# Mutating a minibinder against a NinX family phage protein

The target was a NinX family phage protein from Pseudomonas yamanorum.

Target sequence: MGRRLMGKVAVKELNGWKLDYAVAHYIYKRPCTFYPAYGTFLQPFTMKTRDGDVEFSPTSKWSDAGSLITMEGVNLLKVDMGWKAYVDGHDAHTDPFPLPAVMRAVLSANGHVECEIPYMD

Starting minibinder: SREENERKIRILRVVLEFLRKKLAELKRKLAAAQKAGNPIAAQENQTMVHNTKNNMAEVRAKIRELQA

Computed backbone of the complex, before any changes:
Amino acid sequence: MGRRLMGKVAVKELNGWKLDYAVAHYIYKRPCTFYPAYGTFLQPFTMKTRDGDVEFSPTSKWSDAGSLITMEGVNLLKVDMGWKAYVDGHDAHTDPFPLPAVMRAVLSANGHVECEIPYMD
Amino acid sequence: SREENERKIRILRVVLEFLRKKLAELKRKLAAAQKAGNPIAAQENQTMVHNTKNNMAEVRAKIRELQA
Repeated sequence: MGRRLMGKVAVKELNGWKLDYAVAHYIYKRPCTFYPAYGTFLQPFTMKTRDGDVEFSPTSKWSDAGSLITMEGVNLLKVDMGWKAYVDGHDAHTDPFPLPAVMRAVLSANGHVECEIPYMD
Repeated sequence: SREENERKIRILRVVLEFLRKKLAELKRKLAAAQKAGNPIAAQENQTMVHNTKNNMAEVRAKIRELQA
């Protein structure tokens, strides 16, 4: 059982672990290890850092997300349907929760419209 | 092949059971955060609950696909 690449997923459709993975891979450009049965993790992957392999969830953990908001200059607004996030000059994204919107906005600001997302077969 | 699909379904059911247990844990953490008046922890756990439910729905949909 192993990791496989699947086709492209539009940034606006990314959610959950797939969005977290996209940030780890496309923004931080870090290796990720996949676990088909999750092991003890809430997500099917970990991100490799200088301190080892870690769970990484900027869509649900402010401690994983905060530096990206500052570094990328993300605007974050409360709206009727939840939250809207964008970087000046780039596509806005909305979500019931603030951090998924932020992460889609970060991907858009870095030139991504679609992302290759691996999955276990 | 039907045997390969049945094997994949068995693996996906293990994943689904794991996610069900994690969902219950996350709901308990959400309730605790709400009782403690911790809006950051509550928001984080609510997002994780939402994501886990969506992941479970995706796993169930894949199982149905393999059964067809």

All structures and binding outcomes described here were computed, and none was measured experimentally.

## I11V, I40T, T47L and N51Q

Per the model, I11V, I40T, T47L and N51Q together probably lowered affinity sharply. In the starting design, the first parent, I11 had no consistent partner and I40 only grazed target W62. On the binder's second helix, T47 rested against target S60 and F97, and N51 against target G16. Both replacements there were longer and may have crowded the surface, but the variant could not be placed reliably enough to tell.

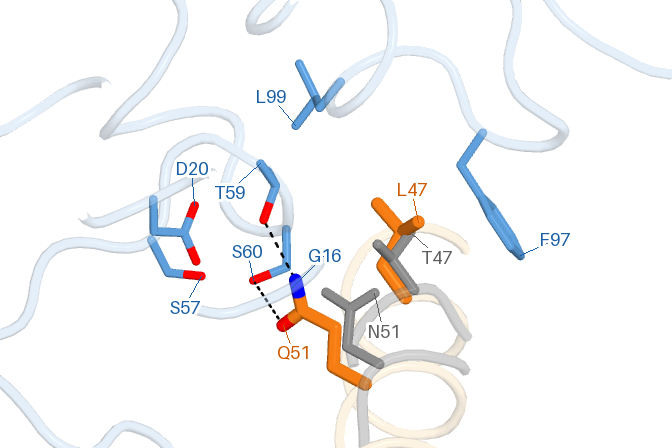
T47L and N51Q near target G16, S60 and F97, with old side chains gray, new ones orange and target residues blue. Each close-up shows one of several predicted models, with close polar atoms joined by dashes; the discussion ignores those that don't recur across predictions.

## F18Y, L26V, M48E and H50K

The F18Y, L26V, M48E and H50K variant looked like a far worse binder in the prediction. In the parent, F18 lay against target Y38 and F41, L26 against target L42, M48 against target L42, S60 and K61, and H50 against target F97. Shortening the leucine and adding polarity or charge beside these largely hydrophobic partners could have weakened the packing, though no dependable pose emerged.

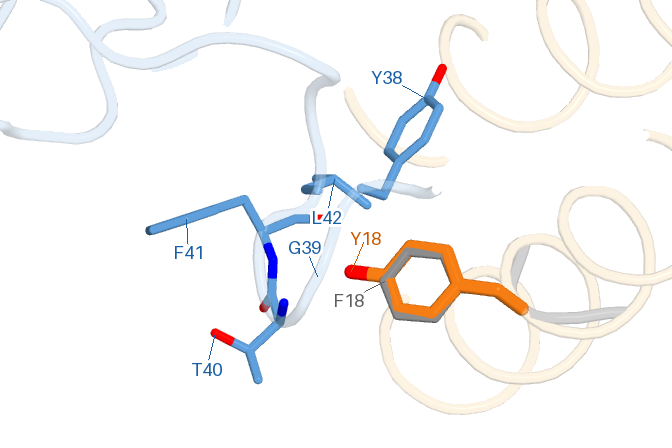
F18Y, laid onto the parent's pose, beside target Y38, F41 and L42.

## I11Q, L12K, Q43E and M48R

With I11Q, L12K, Q43E and M48R, predicted engagement with the target likely intensified a great deal, and this variant became the parent. Neither I11 nor L12 on the first helix had held a lasting contact. Now Q11 brushed target A37, and K12 donated a hydrogen bond to the backbone of D121, the target's last residue. E43 preserved the glutamine's hydrogen bond to target W62 and its contact with P98, while also lying against W62.

R48 gave up the methionine's contacts with target L42 and K61 but hydrogen-bonded to both the backbone and side chain of S60, a job that suits a guanidinium group with several donors. The added polar contacts plausibly outweighed binder T47 slipping off target F97, although no one mutation could be credited.

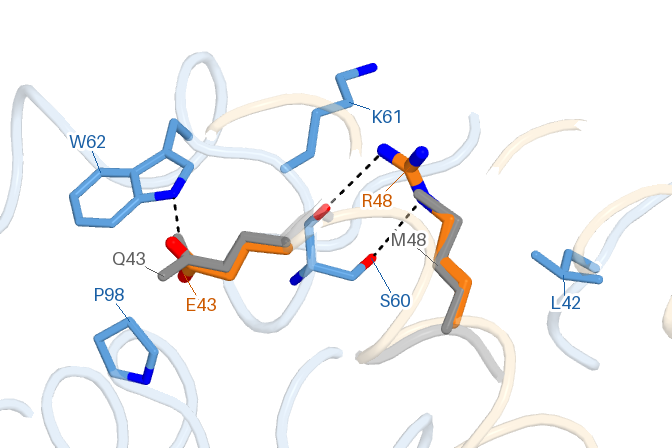
M48R and Q43E with target L42, S60, K61, W62 and P98.

## V15I and H50N

The computed effect of V15I and H50N on binding was strongly detrimental. The parent's V15 sat against target A37 and Y38, and its H50 against target F97. Isoleucine's extra carbon may have been too much for the space beside that target loop, but without a trustworthy pose the two mutations could not be separated.

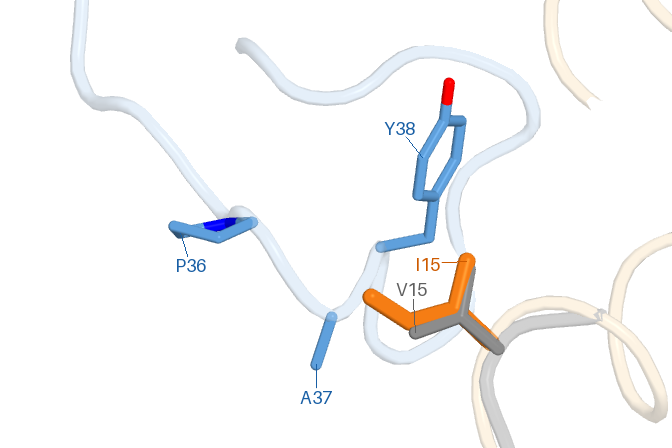
V15I, laid onto the parent's pose, next to target P36, A37 and Y38.

## L19Y and E58M

The model suggested that L19Y and E58M probably cut affinity substantially. Binder L19 had leaned on target Y38, whereas the tyrosine hydrogen-bonded to the backbone of target L42. M58 lay against target W17 and K18 but could not form the glutamate's salt bridge with K18. Binder T47 and N51 picked up contacts, while F18 lost target T40 and N55 lost its hydrogen bond to target Y38. The gains apparently did not pay for the salt bridge and the looser hold on Y38.

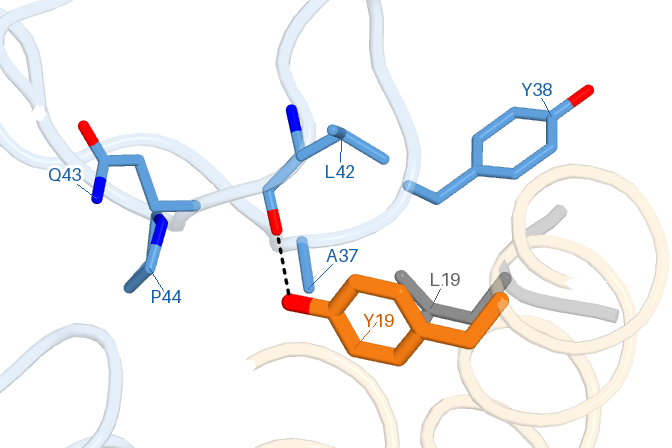
L19Y among target A37, Y38 and L42.

## F18P, K22R, E58F and K62I

The F18P, K22R, E58F and K62I variant came out as a much poorer predicted binder, with no reliable placement. The parent's F18 covered the target loop from Y38 to F41, and proline both removed that ring and risked kinking the first helix. E58F removed the charge paired with target K18. The other mutations altered K22, which lay along target L42, and K62, which only skimmed target M120.

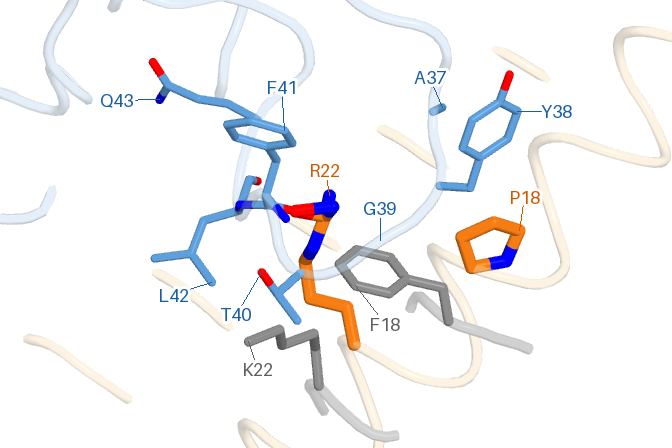
F18P and K22R beside the target loop from A37 to Q43.

## Q11I, F18L, R48K and E58L

Under Q11I, F18L, R48K and E58L, modelled engagement likely faded severely. I11 had no regular partner, and L18 merely brushed target G39 where phenylalanine had covered the loop. K48 still lay against target S60 but lacked the arginine's hydrogen bonds, suggesting that positive charge alone was not enough. L58 lost the salt bridge to target K18, and binder N55 lost its bond to target Y38. Binder T47 regained target F97, evidently too little to compensate.

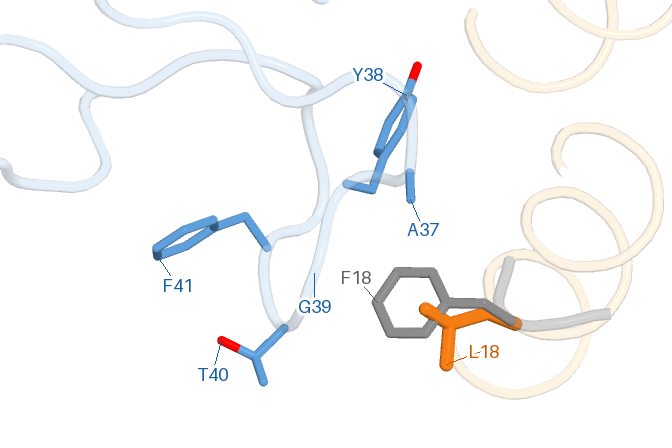
F18L against target Y38, G39, T40 and F41.

## K12I, L19M, L26A and E58K

The predicted effect of K12I, L19M, L26A and E58K was highly unfavorable, and the pose was uncertain. Isoleucine could not supply K12's hydrogen bond to target D121, and E58K put a positive charge opposite target K18. The remaining mutations changed the leucines resting on target Y38 and L42, one to a more flexible side chain and one to a much shorter one. Any of these might have contributed.

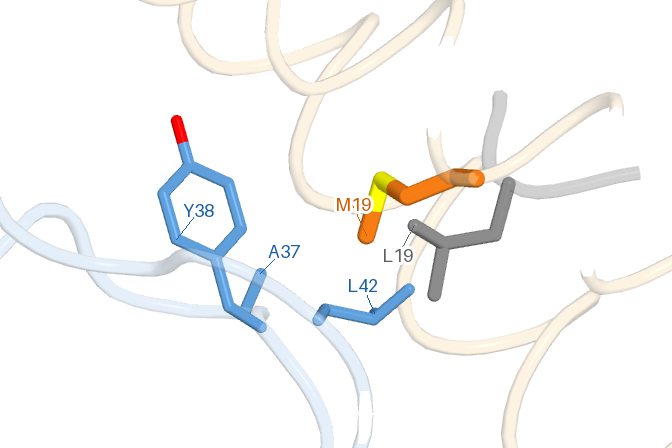
L19M near target A37, Y38 and L42.

## K12L and R48E

According to the model, K12L and R48E probably weakened affinity greatly. L12 lost the link to target D121, and E48 stayed against target S60 without hydrogen-bonding to it. Neither new side chain could ordinarily donate to a backbone carbonyl, which may explain the result. The changes also spread: binder L19 and N55 lost their interactions with target Y38, and L26 left target L42, although binder V14 reached target Y38 and T47 reached F97.

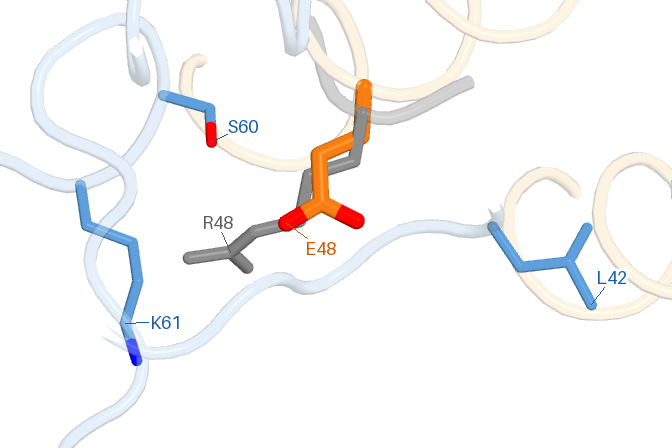
R48E with target L42, S60 and K61.

## V15L, K22N, E44L and R48D

The V15L, K22N, E44L and R48D variant looked far weaker than the parent in the model, which found no convincing pose. The parent's E44 lay along target S60, K61 and W62 and hydrogen-bonded to the W62 backbone. Leucine could not make that bond, and a short aspartate was a poor substitute for R48 at target S60, so this patch probably lost much of its polar anchoring. The first-helix mutations also altered side chains touching target A37, Y38 and L42.

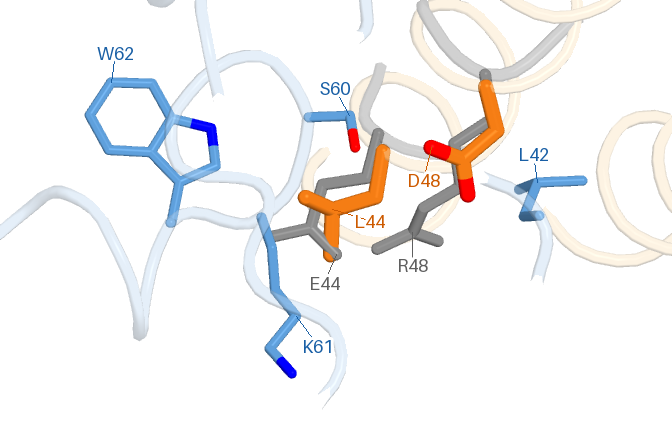
E44L and R48D, laid onto the parent's pose, by target S60, K61 and W62.

## T47V and H50N

With T47V and H50N, computed engagement likely strengthened, and both mutations were carried into the new parent. T47 had touched only target S60, while V47 reached F97 as well. Valine keeps threonine's branched shape but swaps its hydroxyl for a methyl, a reasonable match for an aromatic neighbor. N50 only grazed target F97, where histidine had made fuller contact.

Neither mutation was tested alone. Still, H50N was clearly tolerable here, which pointed to V15I, or that particular pairing, as the trouble when those two were combined.

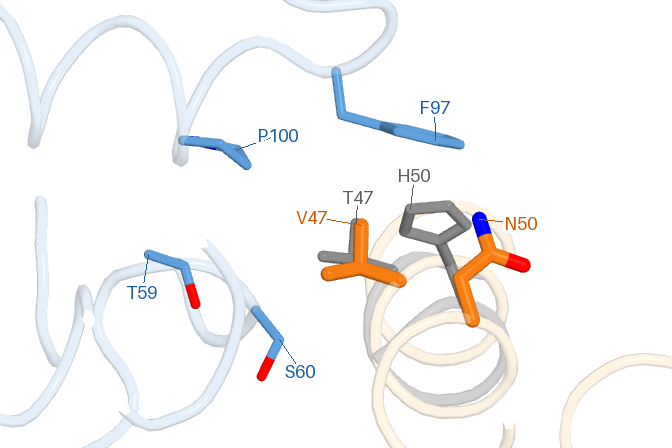
T47V and H50N around target T59, S60, F97 and P100.

## F18W, E43F, N51S and N55D

The modelled effect of F18W, E43F, N51S and N55D on binding was very damaging. W18 touched target A37, Y38 and F41 but missed G39 and T40, and binder V15 and L26 lost their contacts, as though the larger ring had displaced the first helix. F43 spread over target S60, W62 and F97 through L99, at the price of the hydrogen bond to W62. S51 remained marginal, like the asparagine, and D55 lost the bond to target Y38. Wider hydrophobic coverage at binder position 43 did not rescue the combination.

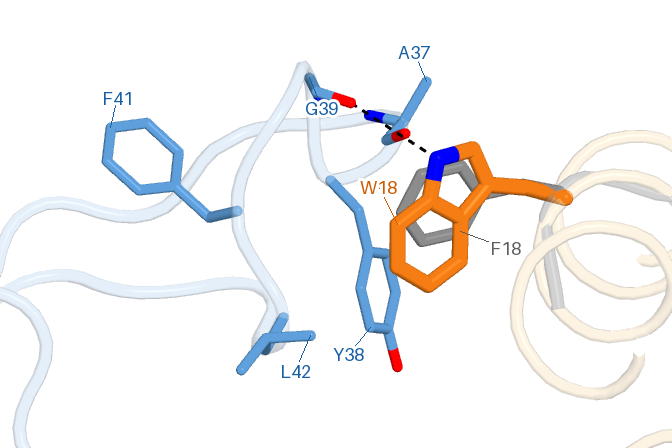
F18W by target A37, Y38 and F41, with the parent laid onto the variant's pose.

## L19I and V47Y

Per the model, L19I and V47Y probably reduced affinity by a wide margin. I19 lost the leucine's contact with target Y38, and binder N55 no longer nestled against that ring. Y47, however, kept target S60 and F97, added T59 and P100, and hydrogen-bonded to N15 and the G16 backbone. The contacts alone did not explain so large a drop, though the reduced packing around target Y38 may have mattered.

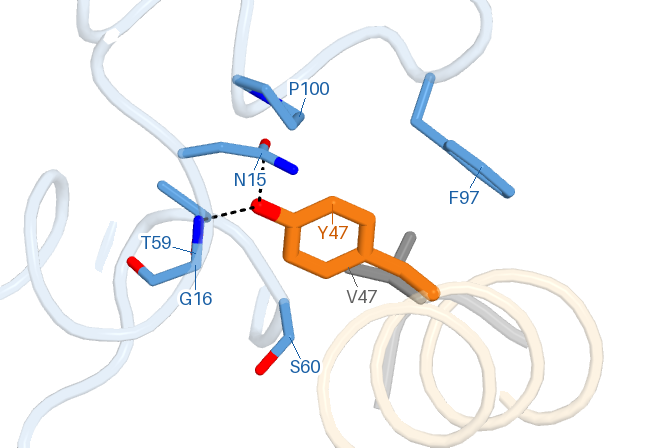
V47Y among target N15, G16, S60, F97 and P100.

## F18W, E44D, E58K and K62R

The F18W, E44D, E58K and K62R variant was predicted to be a much worse binder and could not be positioned with confidence. In this parent, K62 hydrogen-bonded to target Y119 and the M120 backbone. Arginine might have done likewise, but it came with a bulkier ring at binder position 18, a shorter reach toward the target W62 backbone and a likely repulsion from target K18.

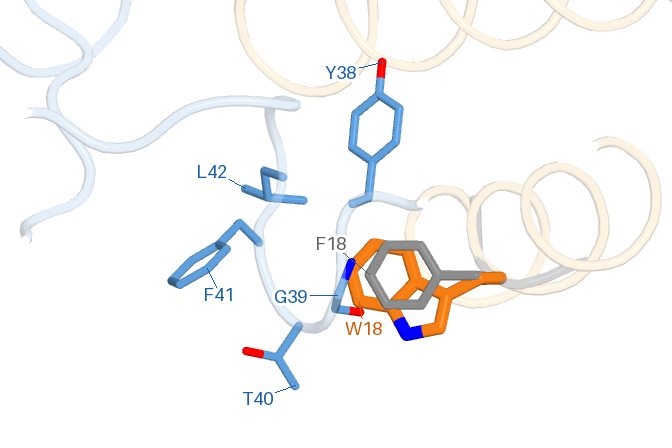
F18W, laid onto the parent's pose, beside target Y38 through L42.

## L26R, E43K, E44W and E58M

After L26R, E43K, E44W and E58M, predicted engagement likely fell away steeply, leaving no credible pose. The variant removed both glutamates that hydrogen-bonded to target W62 and the one paired with target K18, and it put a charge where leucine had met target L42. Losing so many acceptors while adding positive charge near target K61 was a plausible cause.

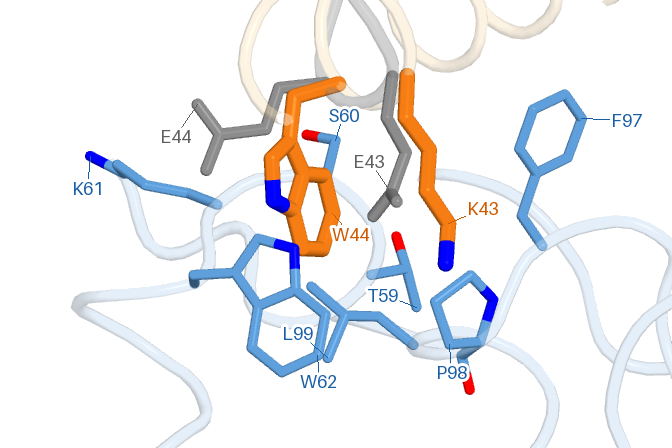
E44W and E43K, laid onto the parent's pose, near target S60, K61, W62 and P98.

## F18K, V47T, R48E and N55D

The calculated effect of F18K, V47T, R48E and N55D was strongly adverse. K18 of the binder hydrogen-bonded to the backbone of target A37 and G39 but abandoned the packing against Y38 and F41. T47 kept target S60 and F97 and added P100. E48 traded the hydrogen bonds to target S60 for a salt bridge with K61, and D55 again failed to bond to target Y38. Binder K22 gained a bond to the target L42 backbone as L26 lost that residue. The new polar contacts seemingly could not replace the original ones.

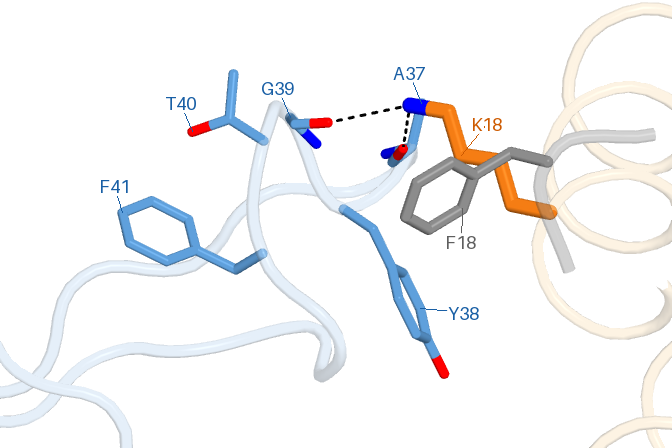
F18K beside target A37, Y38, G39 and F41.

## F18Q and E44M

In the model, F18Q and E44M probably lowered affinity, though not drastically. Q18 only grazed target A37. M44 stayed against target S60 and W62 but lost K61 and the backbone hydrogen bond, and binder R48 lay less closely against target S60. New hydrogen bonds, from binder K22 to the target G39 and F41 backbone and from E58 to target W17, may have cushioned the loss.

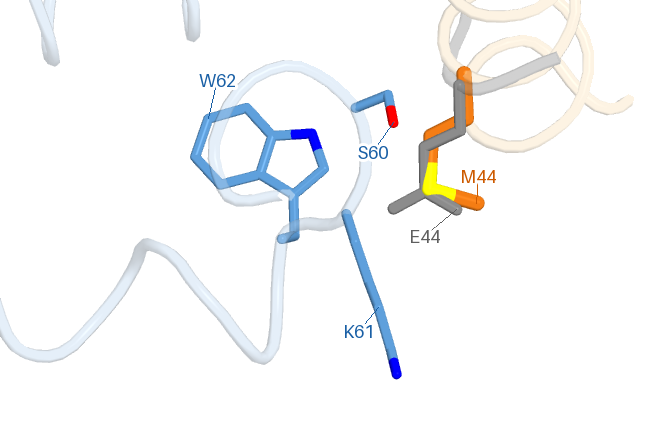
E44M with target S60, K61 and W62.

## K12E, F18W, L26Y and I40T

The K12E, F18W, L26Y and I40T variant looked like a far poorer binder by computation. E12 lost target D121, whose negative charge may have repelled it. W18 moved from the Y38 to F41 stretch of the target onto L42, which binder K22 and Y26 no longer reached. Binder L19 and N55 also lost their interactions with target Y38. T40 sat closer to target W62 than isoleucine had, but the first helix appeared to have slipped from its seat.

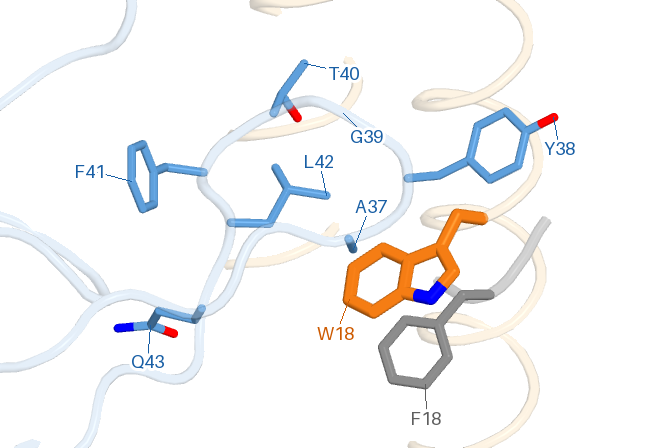
F18W with target Y38, F41 and L42.

## L19A, I40L, E43R and K62L

With L19A, I40L, E43R and K62L, modelled engagement likely dwindled dramatically, and no pose was secure. Alanine was probably too short to reach target Y38, arginine could not accept E43's hydrogen bond from target W62, and leucine could not make K62's bonds to target Y119 and M120. I40L changed a residue that had hardly touched the target.

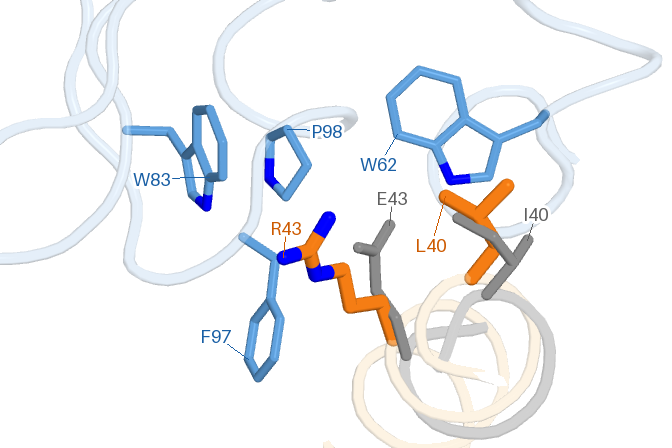
E43R and I40L near target W62, F97 and P98.

## The final design and what the target favors

The best design carried I11Q, L12K, Q43E, T47V, M48R and H50N. It had a confidently modelled interface and was predicted to bind far better than the start.

Final minibinder: SREENERKIRQKRVVLEFLRKKLAELKRKLAAAQKAGNPIAAEENQVRVNNTKNNMAEVRAKIRELQA

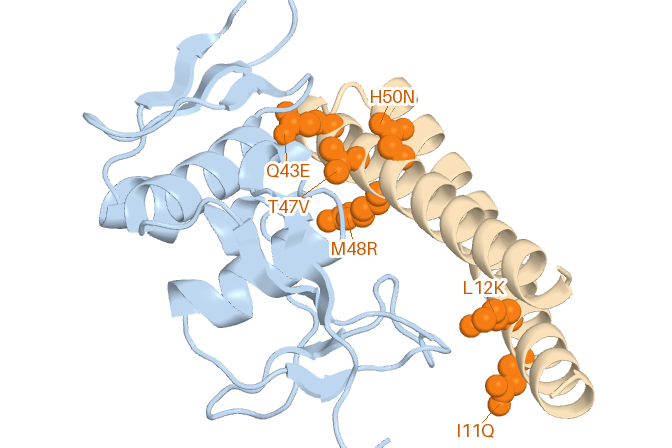
The final complex, with the target pale blue, the binder pale orange and side chains that differ from the start as orange spheres.

Because mutations always came in groups, preferences at single positions remain inferences. On the binder's first helix, the predictions favored a close hydrophobic fit to the target loop from A37 to L42: valine at 15, phenylalanine at 18 and leucine at 19 around target Y38, with the aliphatic stem of K22 and L26 along target L42. Lysine at 12 supplied a donor for the target's terminal backbone.

On the second helix, they favored glutamates at 43 and 44 to accept hydrogen bonds from target W62, and arginine at 48 to bond with target S60. Q46 and a compact valine at 47 met target F97. Farther along, N55 bonded to target Y38, E58 paired with target K18, and K62 reached target Y119 and M120.

The predictions argued against resizing F18 or L19, removing or reversing the charges at binder positions 12, 43, 44, 48 and 58, and giving up established hydrogen bonds for bulkier hydrophobic contact.